# Edits to a minibinder against a Clostridium HEPN-like nuclease

The target is a MAE_28990/MAE_18760 family HEPN-like nuclease from Clostridium.

Target sequence: MSSNQIKELKDYLNEEIEWRIAELGIIKANTTIKNLSERRKEVIIKYSVMAIYSLFEGFVVKSFQEYINQINKKKIKRKELNIKLITYHIDSKYKLNDKRSNRSSKESFVTELNNFFCKEEIELGRKIETQSNVNMKVLNNLLYSFNLESIENSDLEGKLNKLLMFRNSLAHGETSLRVDSELIQIFTDTVVRLMDLINDKIIEGIISEKYLA

Starting binder sequence: MTPSEEYMEIWLEFREKLNRLTEEAIEKVEGMSPEERKEPLKDYVDKAEEIREEYMEKVRELDERVREEAES

Structure prediction before any mutation:
């Protein structure tokens, strides 16, 4: 991979992080709004939880999609590609657990697998599976699938789990959920830290050519 | 300057430093074998963590100031 391609990926990730950081900064600042009723502040703060998570999940999807895009531009031969990326591609494309139960799906899978192995070059699919619930386990499974180093941080994992718990409670209409400005600061700082770490893992991976066998 | 603008300014300063470090690492490792890259990449990671710690401290200070102003 050329230095220009790596810089293109870096610039893309910088742009995607930058506007998300701007949004998160506004969310943090909203905890200081004066002369609003306590009810209005409470509503603003509660729905900030959903925005924080959406900014994070969006970055996870966009960052891995661009990583795949840059790998595909390299036109790497199938034999030279790391088996973890091939495994992820095949599993994502065919949903092997769900589709093997009927004959038509099995015949389609076998046909596609044969076509895959007959080709010298492969184009990886850009579908990123987040389950709409990106916790640290989901994130580390994605990193593993691309042969990237995991993020091992129990403090961040706990904070991300709490963010998801609050997001899920709000989605179910829970009205007793208590969120204050300190918690919003924790959630935004957690998301910023995780986006930065994901950026680092992807950049370290492309520099180290972790996509190769 | 608004708090949201201050958060962005702190972030941009951090990203400028990290971008320079990253571009230096990219050029330094060009043409190296995987084994040869280990030490330069470790150096890059260590320096990136120093820059990141400086950033996190600035954010912590701004968070505290924002909270104090909200209480006044």
């Amino acid at each position: 991979m050329s230095s220009n391609q790596i810089k293109e990926l870096k610039d893309y990730l910088n742009e995607e992080i930058e506007w998300r950081i701007a949004e998160l900064g506004i969310i943090k600042a909203n905890t200081t709004i004066k002369n609003l009723s306590e009810r209005r502040k409470e509503v603003i703060i509660k729905y900030s939880v959903m925005a924080i998570y959406s900014l994070f999940e969006g970055f996870v999807v966009k960052s891995f999609q661009e990583y795949i895009n840059q790998i595909n531009k390299k036109k790497i031969k199938r034999k030279e590609l790391n088996i973890k990326l091939i495994t992820y591609h095949i599993d994502s494309k065919y949903k092997l657990n769900d589709k093997r139960s009927n004959r038509s799906s099995k015949e389609s899978f076998v046909t596609e697998l044969n076509n895959f192995f007959c080709k010298e070059e492969i184009e990886l699919g850009r579908k990123i599976e987040t389950q709409s619930n990106v916790n640290m386990k989901v994130l580390n499974n994605l990193l593993y699938s691309f042969n990237l180093e995991s993020i091992e941080n129990s403090d961040l994992e706990g904070k991300l789990n709490k963010l998801l718990m609050f997001r899920n409670s709000l989605a179910h209409g829970e009205t007793s959920l208590r969120v204050d400005s300190e918690l919003i600061q924790i959630f935004t700082d957690t998301v910023v830290r995780l986006m930065d770490l994901i950026n680092d893992k992807i950049i370290e991976g492309i520099i180290s050519e972790k996509y190769l066998a | 300057m608004t708090p949201s603008e201050e958060y962005m300014e702190i972030w941009l300063e951090f990203r400028e430093k990290l971008n320079r470090l990253t571009e230096e690492a990219i050029e330094k490792v060009e043409g190296m074998s995987p084994e040869e890259r280990k030490e330069p990449l470790k150096d890059y990671v260590d320096k990136a963590e120093e820059i990141r710690e400086e950033y996190m401290e600035k954010v912590r200070e701004l968070d505290e100031r924002v909270r104090e102003e909200a209480e006044s």

All structures and binding effects here are computed estimates that only experiments could confirm.

1. F14R+V59Y edits the starting design, which is the first reference (the best design so far). Binder Phe14, in helix 1, rests against target Asp196, while Val59, in helix 2, only grazes target Lys28 and Asp189. The variant is predicted to diminish binding and is dropped. No reliable bound arrangement emerges, so neither edit can be singled out.

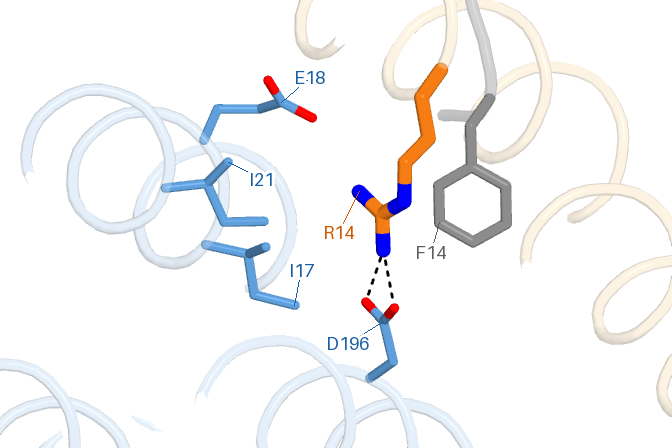
F14R near target Ile17, Glu18, Ile21 and Asp196, with the old side chain gray, the new one orange and target residues blue. The close-ups each come from a single predicted structure, whose polar contacts are dashed; only those that persist from model to model count as bonds in the text.

2. R52K replaces a helix 2 arginine that forms salt bridges with target Asp196 and Asp200 and presses against the like-charged target Arg193. A large boost in binding is predicted, and the variant becomes the reference. Lys52 keeps both bridges and remains near Arg193 without pressing on it. Less crowding of positive charges may help, though the contacts do not fully explain so large a gain.

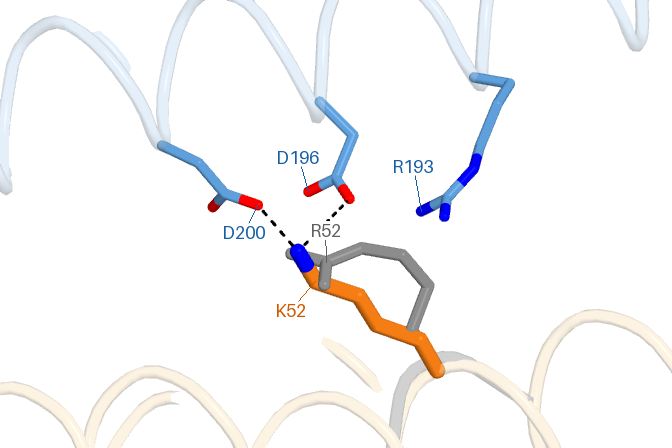
R52K beside target Arg193, Asp196 and Asp200.

3. L18K+V59D puts charges at two lightly engaged positions: binder Leu18 brushes target Asp196, and Val59 brushes target Lys28 and Asp189. The pair is predicted to boost binding, and both edits carry forward. Lys18 bridges to target Asp196 and Asp200, while binder Arg15 switches from Asp196 to target Glu18. Asp59 pairs with target Lys28, despite lying near the negative Asp189. Both new charges find opposite partners, a plausible source of the shared gain.

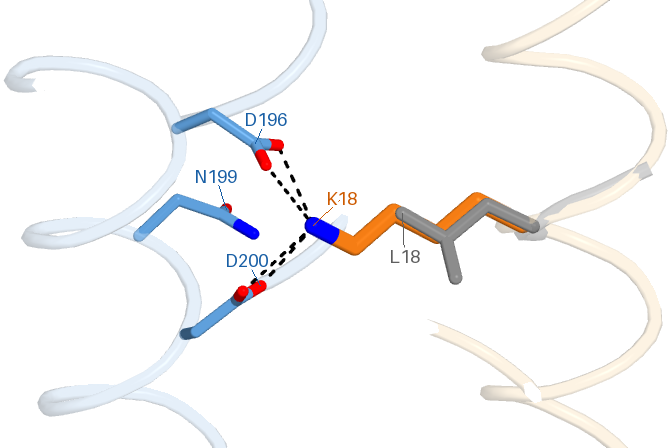
L18K near target Asp196, Asn199 and Asp200.

4. R15F+I26V+E69N alters three binder contacts. Arg15 touches target Asn14 and pairs with Glu18; Ile26 lies against target Ser3, Ile6, Lys7 and Ile207; Glu69 meets target Thr32 and makes a backbone hydrogen bond to Lys34. Together the edits are predicted to diminish binding sharply and are discarded. Phe15 reaches target Ile17, Ile21 and Asp196 but cannot form the salt bridge, and binder Trp11 loses Ile17. Val26 gives up target Lys7, and Asn69 gives up Thr32. Any of these losses could contribute.

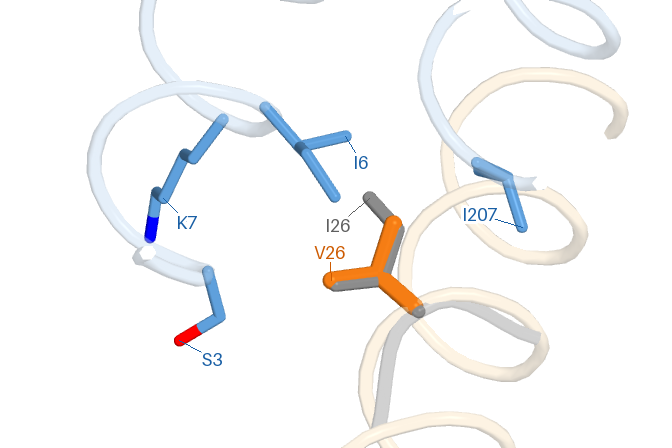
I26V among target Ser3, Ile6, Lys7 and Ile207.

5. E23M+E27A+E69P removes three binder glutamates. Glu23 and Glu27, in helix 1, pair with target Lys10 and Lys7 respectively, and Glu69 contacts target Thr32 and Lys34. This variant is predicted to diminish binding, so the reference stands. Met23 still touches Lys10, Ala27 has no lasting partner, and Pro69 only skims Lys34. The two lost salt bridges are possible causes, as is proline's tendency to disrupt a helix.

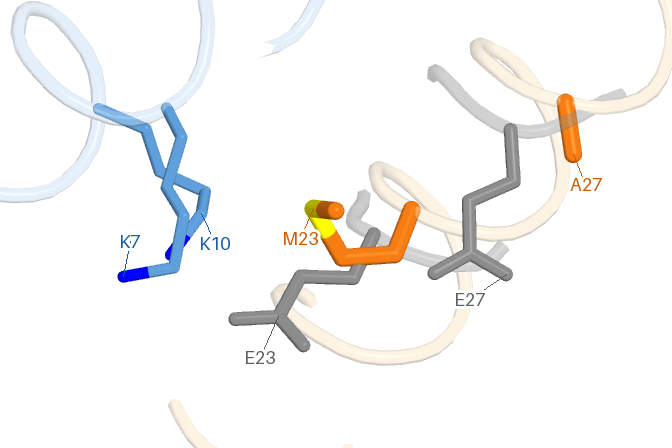
E23M and E27A opposite target Lys7 and Lys10.

6. E69T changes only the glutamate near the end of helix 2, which touches target Thr32 and hydrogen-bonds through the backbone to Lys34. The edit is predicted to diminish binding and is not kept. Thr69 retains both contacts, although binder Ala70 loses target Thr31. The contacts explain little here. Threonine, like asparagine and proline, favors a helix less than glutamate does, which may matter.

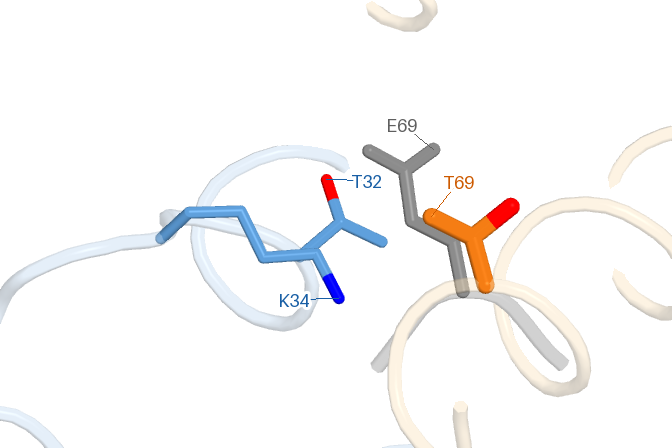
E69T beside target Thr32 and Lys34.

7. F14L+K52E edits two binder residues facing target Asp196: Phe14 leans on it, and Lys52 bridges to it and to Asp200. Modelled binding is greatly diminished, and the variant is rejected. Leu14 makes no consistent contact. Glu52 gains a salt bridge with target Arg193 but sits close to both aspartates. Repulsion from that acidic pair is a likely cost, though it cannot be separated from the loss of the phenylalanine ring.

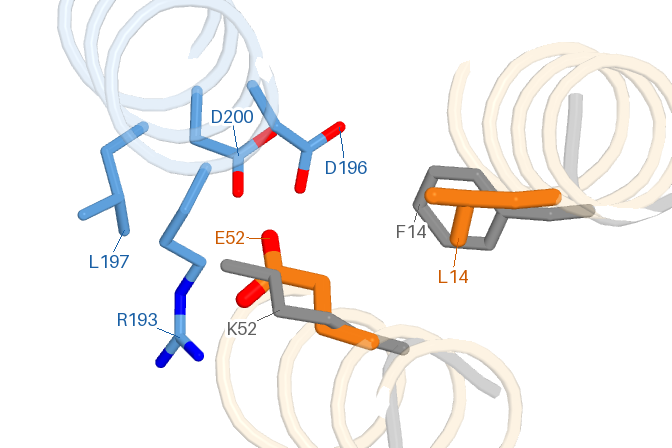
K52E and F14L near target Arg193, Asp196, Leu197 and Asp200.

8. D63E lengthens a helix 2 aspartate that pairs with target Lys28, lies near Asp189, and meets Gln185 through packing and a backbone hydrogen bond. The edit is predicted to diminish binding substantially, leaving the reference in place. Glu63 still touches and hydrogen-bonds to Gln185 but no longer engages Lys28, and binder Arg67 loses target Glu182. Since the charge is unchanged, the extra length probably spoils the local fit.

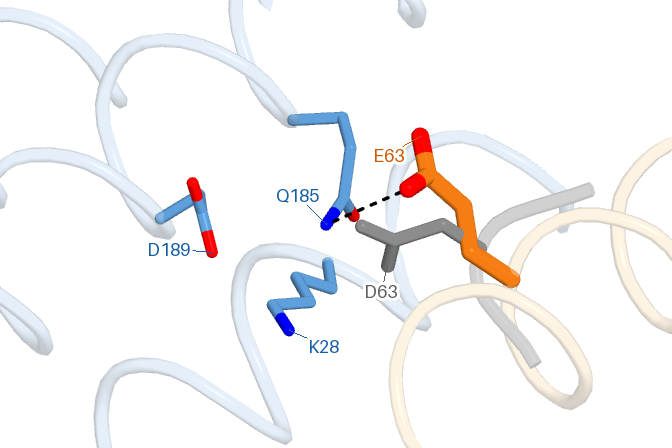
D63E among target Lys28, Gln185 and Asp189.

9. V29E+L41K+D63R charges two hydrophobic positions and reverses the charge at a third position. Binder Val29 and Leu41 both sit against target Ile207, and Asp63 pairs with target Lys28. The prediction is for strongly diminished binding, and none of the edits is retained. The complex cannot be modelled with confidence. Charges beside Ile207 and an arginine facing Lys28 are both chemically unfavorable, but their roles remain conjecture.

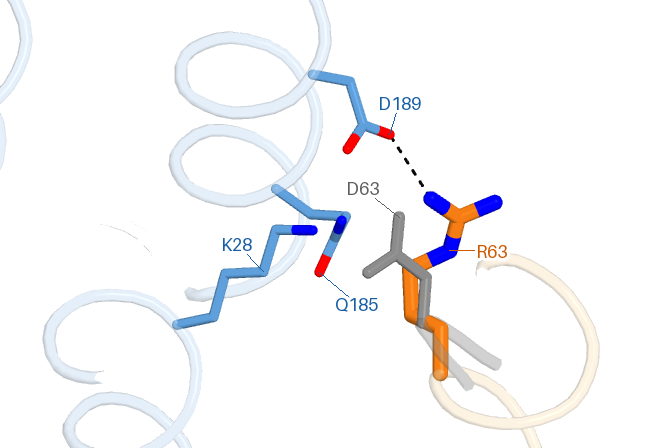
D63R with target Lys28, Gln185 and Asp189.

10. L12F enlarges a helix 1 residue that makes only marginal contact with target Glu18. It is predicted to diminish binding and is set aside. Phe12 lies more fully against Glu18, and a few contacts appear elsewhere, but binder Trp11 loses target Val192 and Ala70 loses target Thr31. An aromatic ring offers a carboxylate little, and its bulk may shift the helix.

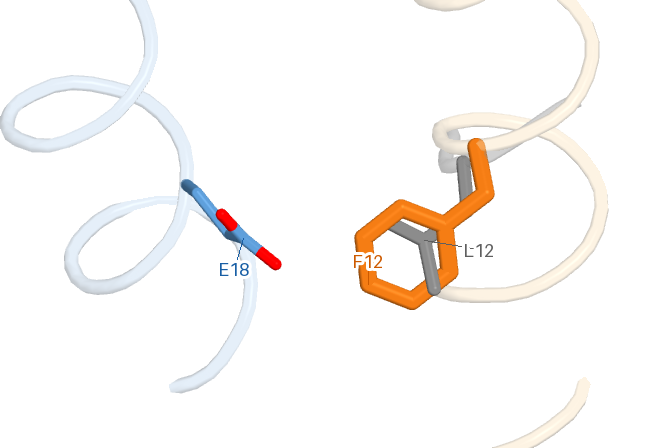
L12F next to target Glu18.

11. M8L+R37K+K52R makes three conservative edits. Binder Met8 contacts target Ile21 and Ala22, Arg37 hydrogen-bonds to the backbone of target Ile207, and Lys52 bridges to target Asp196 and Asp200. The combination is predicted to boost binding and becomes the reference. Leu8 keeps only Ala22, while Lys37 preserves the hydrogen bond and adds a salt bridge with target Glu209. Arg52 keeps both bridges and now lies against target Asp196 and Leu197, near Arg193 but not pressed against it as at the start. Binder Glu49 also pairs with Arg193. These changed surroundings may make arginine acceptable again, or the other edits may outweigh its cost.

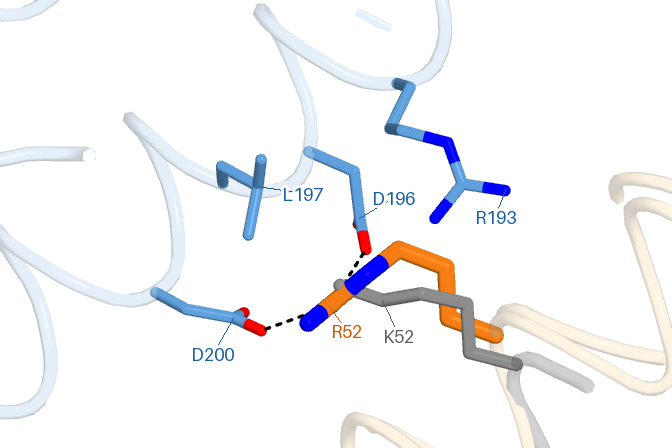
K52R among target Arg193, Asp196, Leu197 and Asp200.

12. D63I puts a hydrophobic side chain in place of the binder aspartate that engages target Lys28 and Gln185. Predicted binding is essentially unchanged, and the reference stays. Ile63 nestles against both residues, giving up the salt bridge but also the like-charge approach to target Asp189. That bridge thus seems dispensable, perhaps because Asp59 also pairs with Lys28. Unlike glutamate, both aspartate and isoleucine keep contact with Lys28, suggesting that fit matters more than charge.

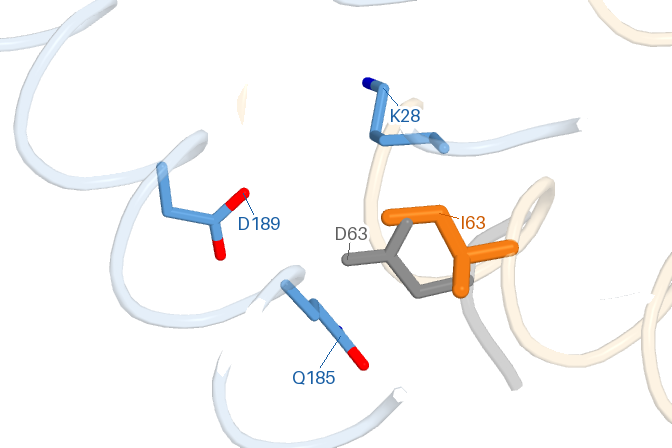
D63I against target Lys28, Gln185 and Asp189.

13. R52I+A70G removes the binder arginine that bridges to target Asp196 and Asp200, along with the alanine methyl that touches target Thr32. No appreciable change in binding is predicted, and the edits are not adopted. Ile52 settles against target Arg193 and Asp196, while Gly70 only grazes target Thr32 and Lys34. New packing and relief of the repulsion with Arg193 may offset the lost bridges, particularly with Lys18 available to the two aspartates.

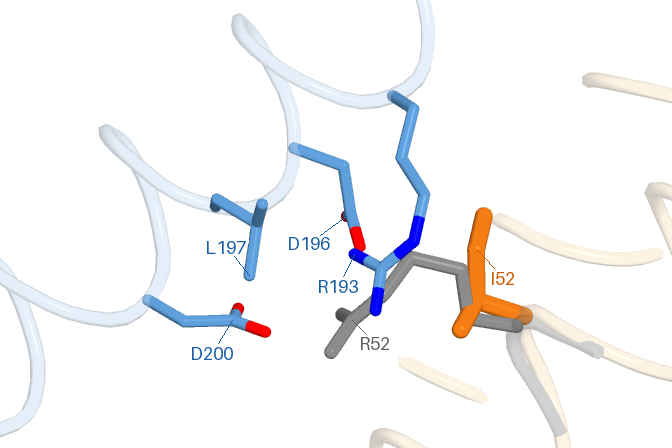
R52I beside target Arg193, Asp196, Leu197 and Asp200.

14. R67S shortens a helix 2 residue that lies along target Gln185 and hydrogen-bonds to it. Computed binding holds about level, so Arg67 remains. Ser67 keeps a hydrogen bond to Gln185 without the packing. The long, charged side chain apparently adds little beyond what a small polar one supplies.

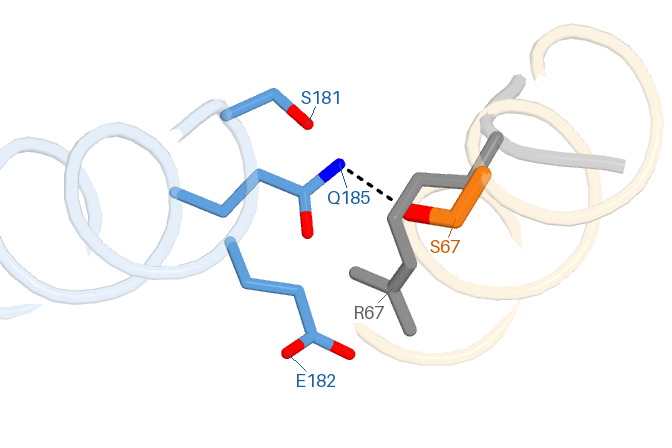
R67S near target Ser181, Glu182 and Gln185.

15. I26T+L41I edits both binder helices around target Ile207. Binder Ile26 also touches target Ile6, and Leu41 also touches target Ser208. The variant is predicted to bind about as well as the reference and is not carried forward. Thr26 makes only faint contacts, whereas Ile41 holds Ile207 and trades Ser208 for target Glu204. Close packing at position 26 may be unnecessary while position 41 still covers Ile207.

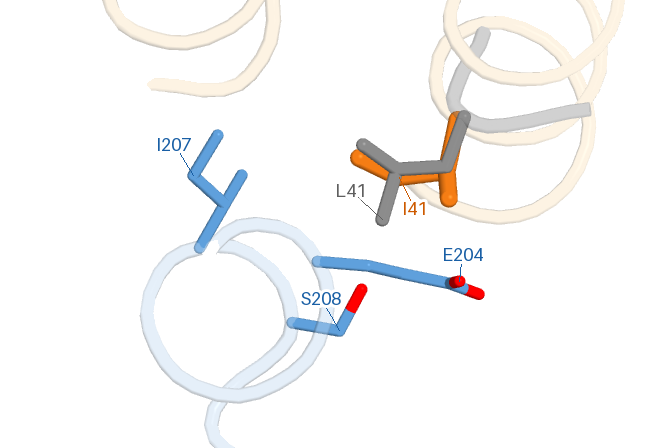
L41I beside target Glu204, Ile207 and Ser208.

16. T22I+V45N+R52F changes binder Thr22, which touches target Lys10; Val45, which skims target Glu204; and Arg52, which bridges to target Asp196 and Asp200. The edits leave predicted binding much the same, and the reference is retained. Ile22 adds contact with target Ile203, Asn45 hydrogen-bonds to Glu204, and Phe52 spreads over target Val192, Arg193 and Asp196. These gains may balance the lost salt bridges, again suggesting that position 52 can be uncharged in this background.

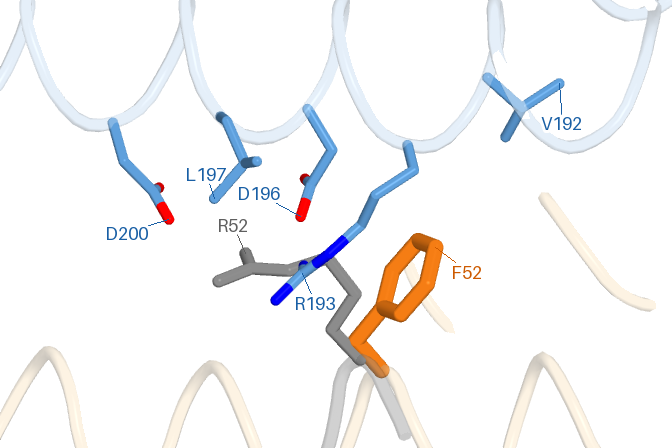
R52F among target Val192, Arg193, Asp196, Leu197 and Asp200.

The best design overall is variant 11, which carries M8L+L18K+R37K+V59D relative to the start, with position 52 back to arginine. It is predicted to boost binding greatly over the starting design, and its interface is modelled with confidence.

Final binder sequence: MTPSEEYLEIWLEFREKKNRLTEEAIEKVEGMSPEEKKEPLKDYVDKAEEIREEYMEKDRELDERVREEAES

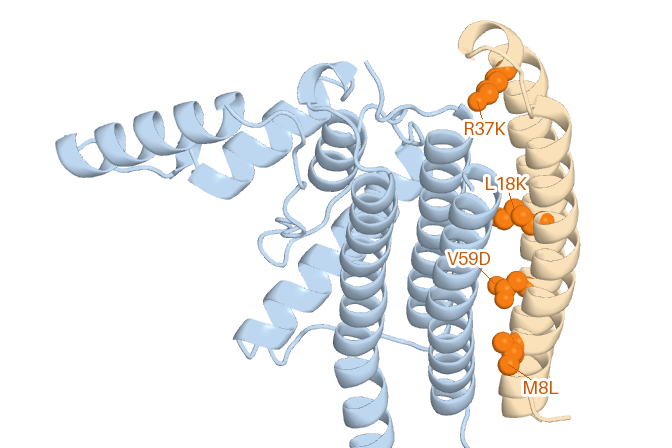
The final complex, with the target pale blue, the binder pale orange and side chains that differ from the start as orange spheres.

The predictions favor a binder that matches the target's charges while covering its hydrophobic patches. Target Asp196 and Asp200 are met by positive side chains at binder positions 18 and 52. Lysine at 52 gives the only isolated gain, although arginine, isoleucine and phenylalanine are accommodated alongside other edits once Lys18 is present. Binder Arg15 and Lys37 pair with target Glu18 and Glu209. Acidic binder residues face the target's basic ones: Glu23 at Lys10, Glu49 and Glu53 at Arg193, and Asp59 and Asp63 at Lys28.

For packing, the favored design keeps binder Trp11 over target Ile17, Ile21 and Val192, Phe14 against target Asp196, and an aliphatic residue at 41 against target Ile207, though none is tested alone. Position 63 accepts aspartate or isoleucine, position 67 accepts serine, and position 69 does best with glutamate among the residues tried. The predictions disfavor glutamate at 63, phenylalanine at 12 and threonine at 69. Less certainly, since these edits come in groups, they also argue against an acid at 52, replacing Phe14 or Arg15, removing the acids at 23 and 27, and placing charges at 29 and 41 beside target Ile207.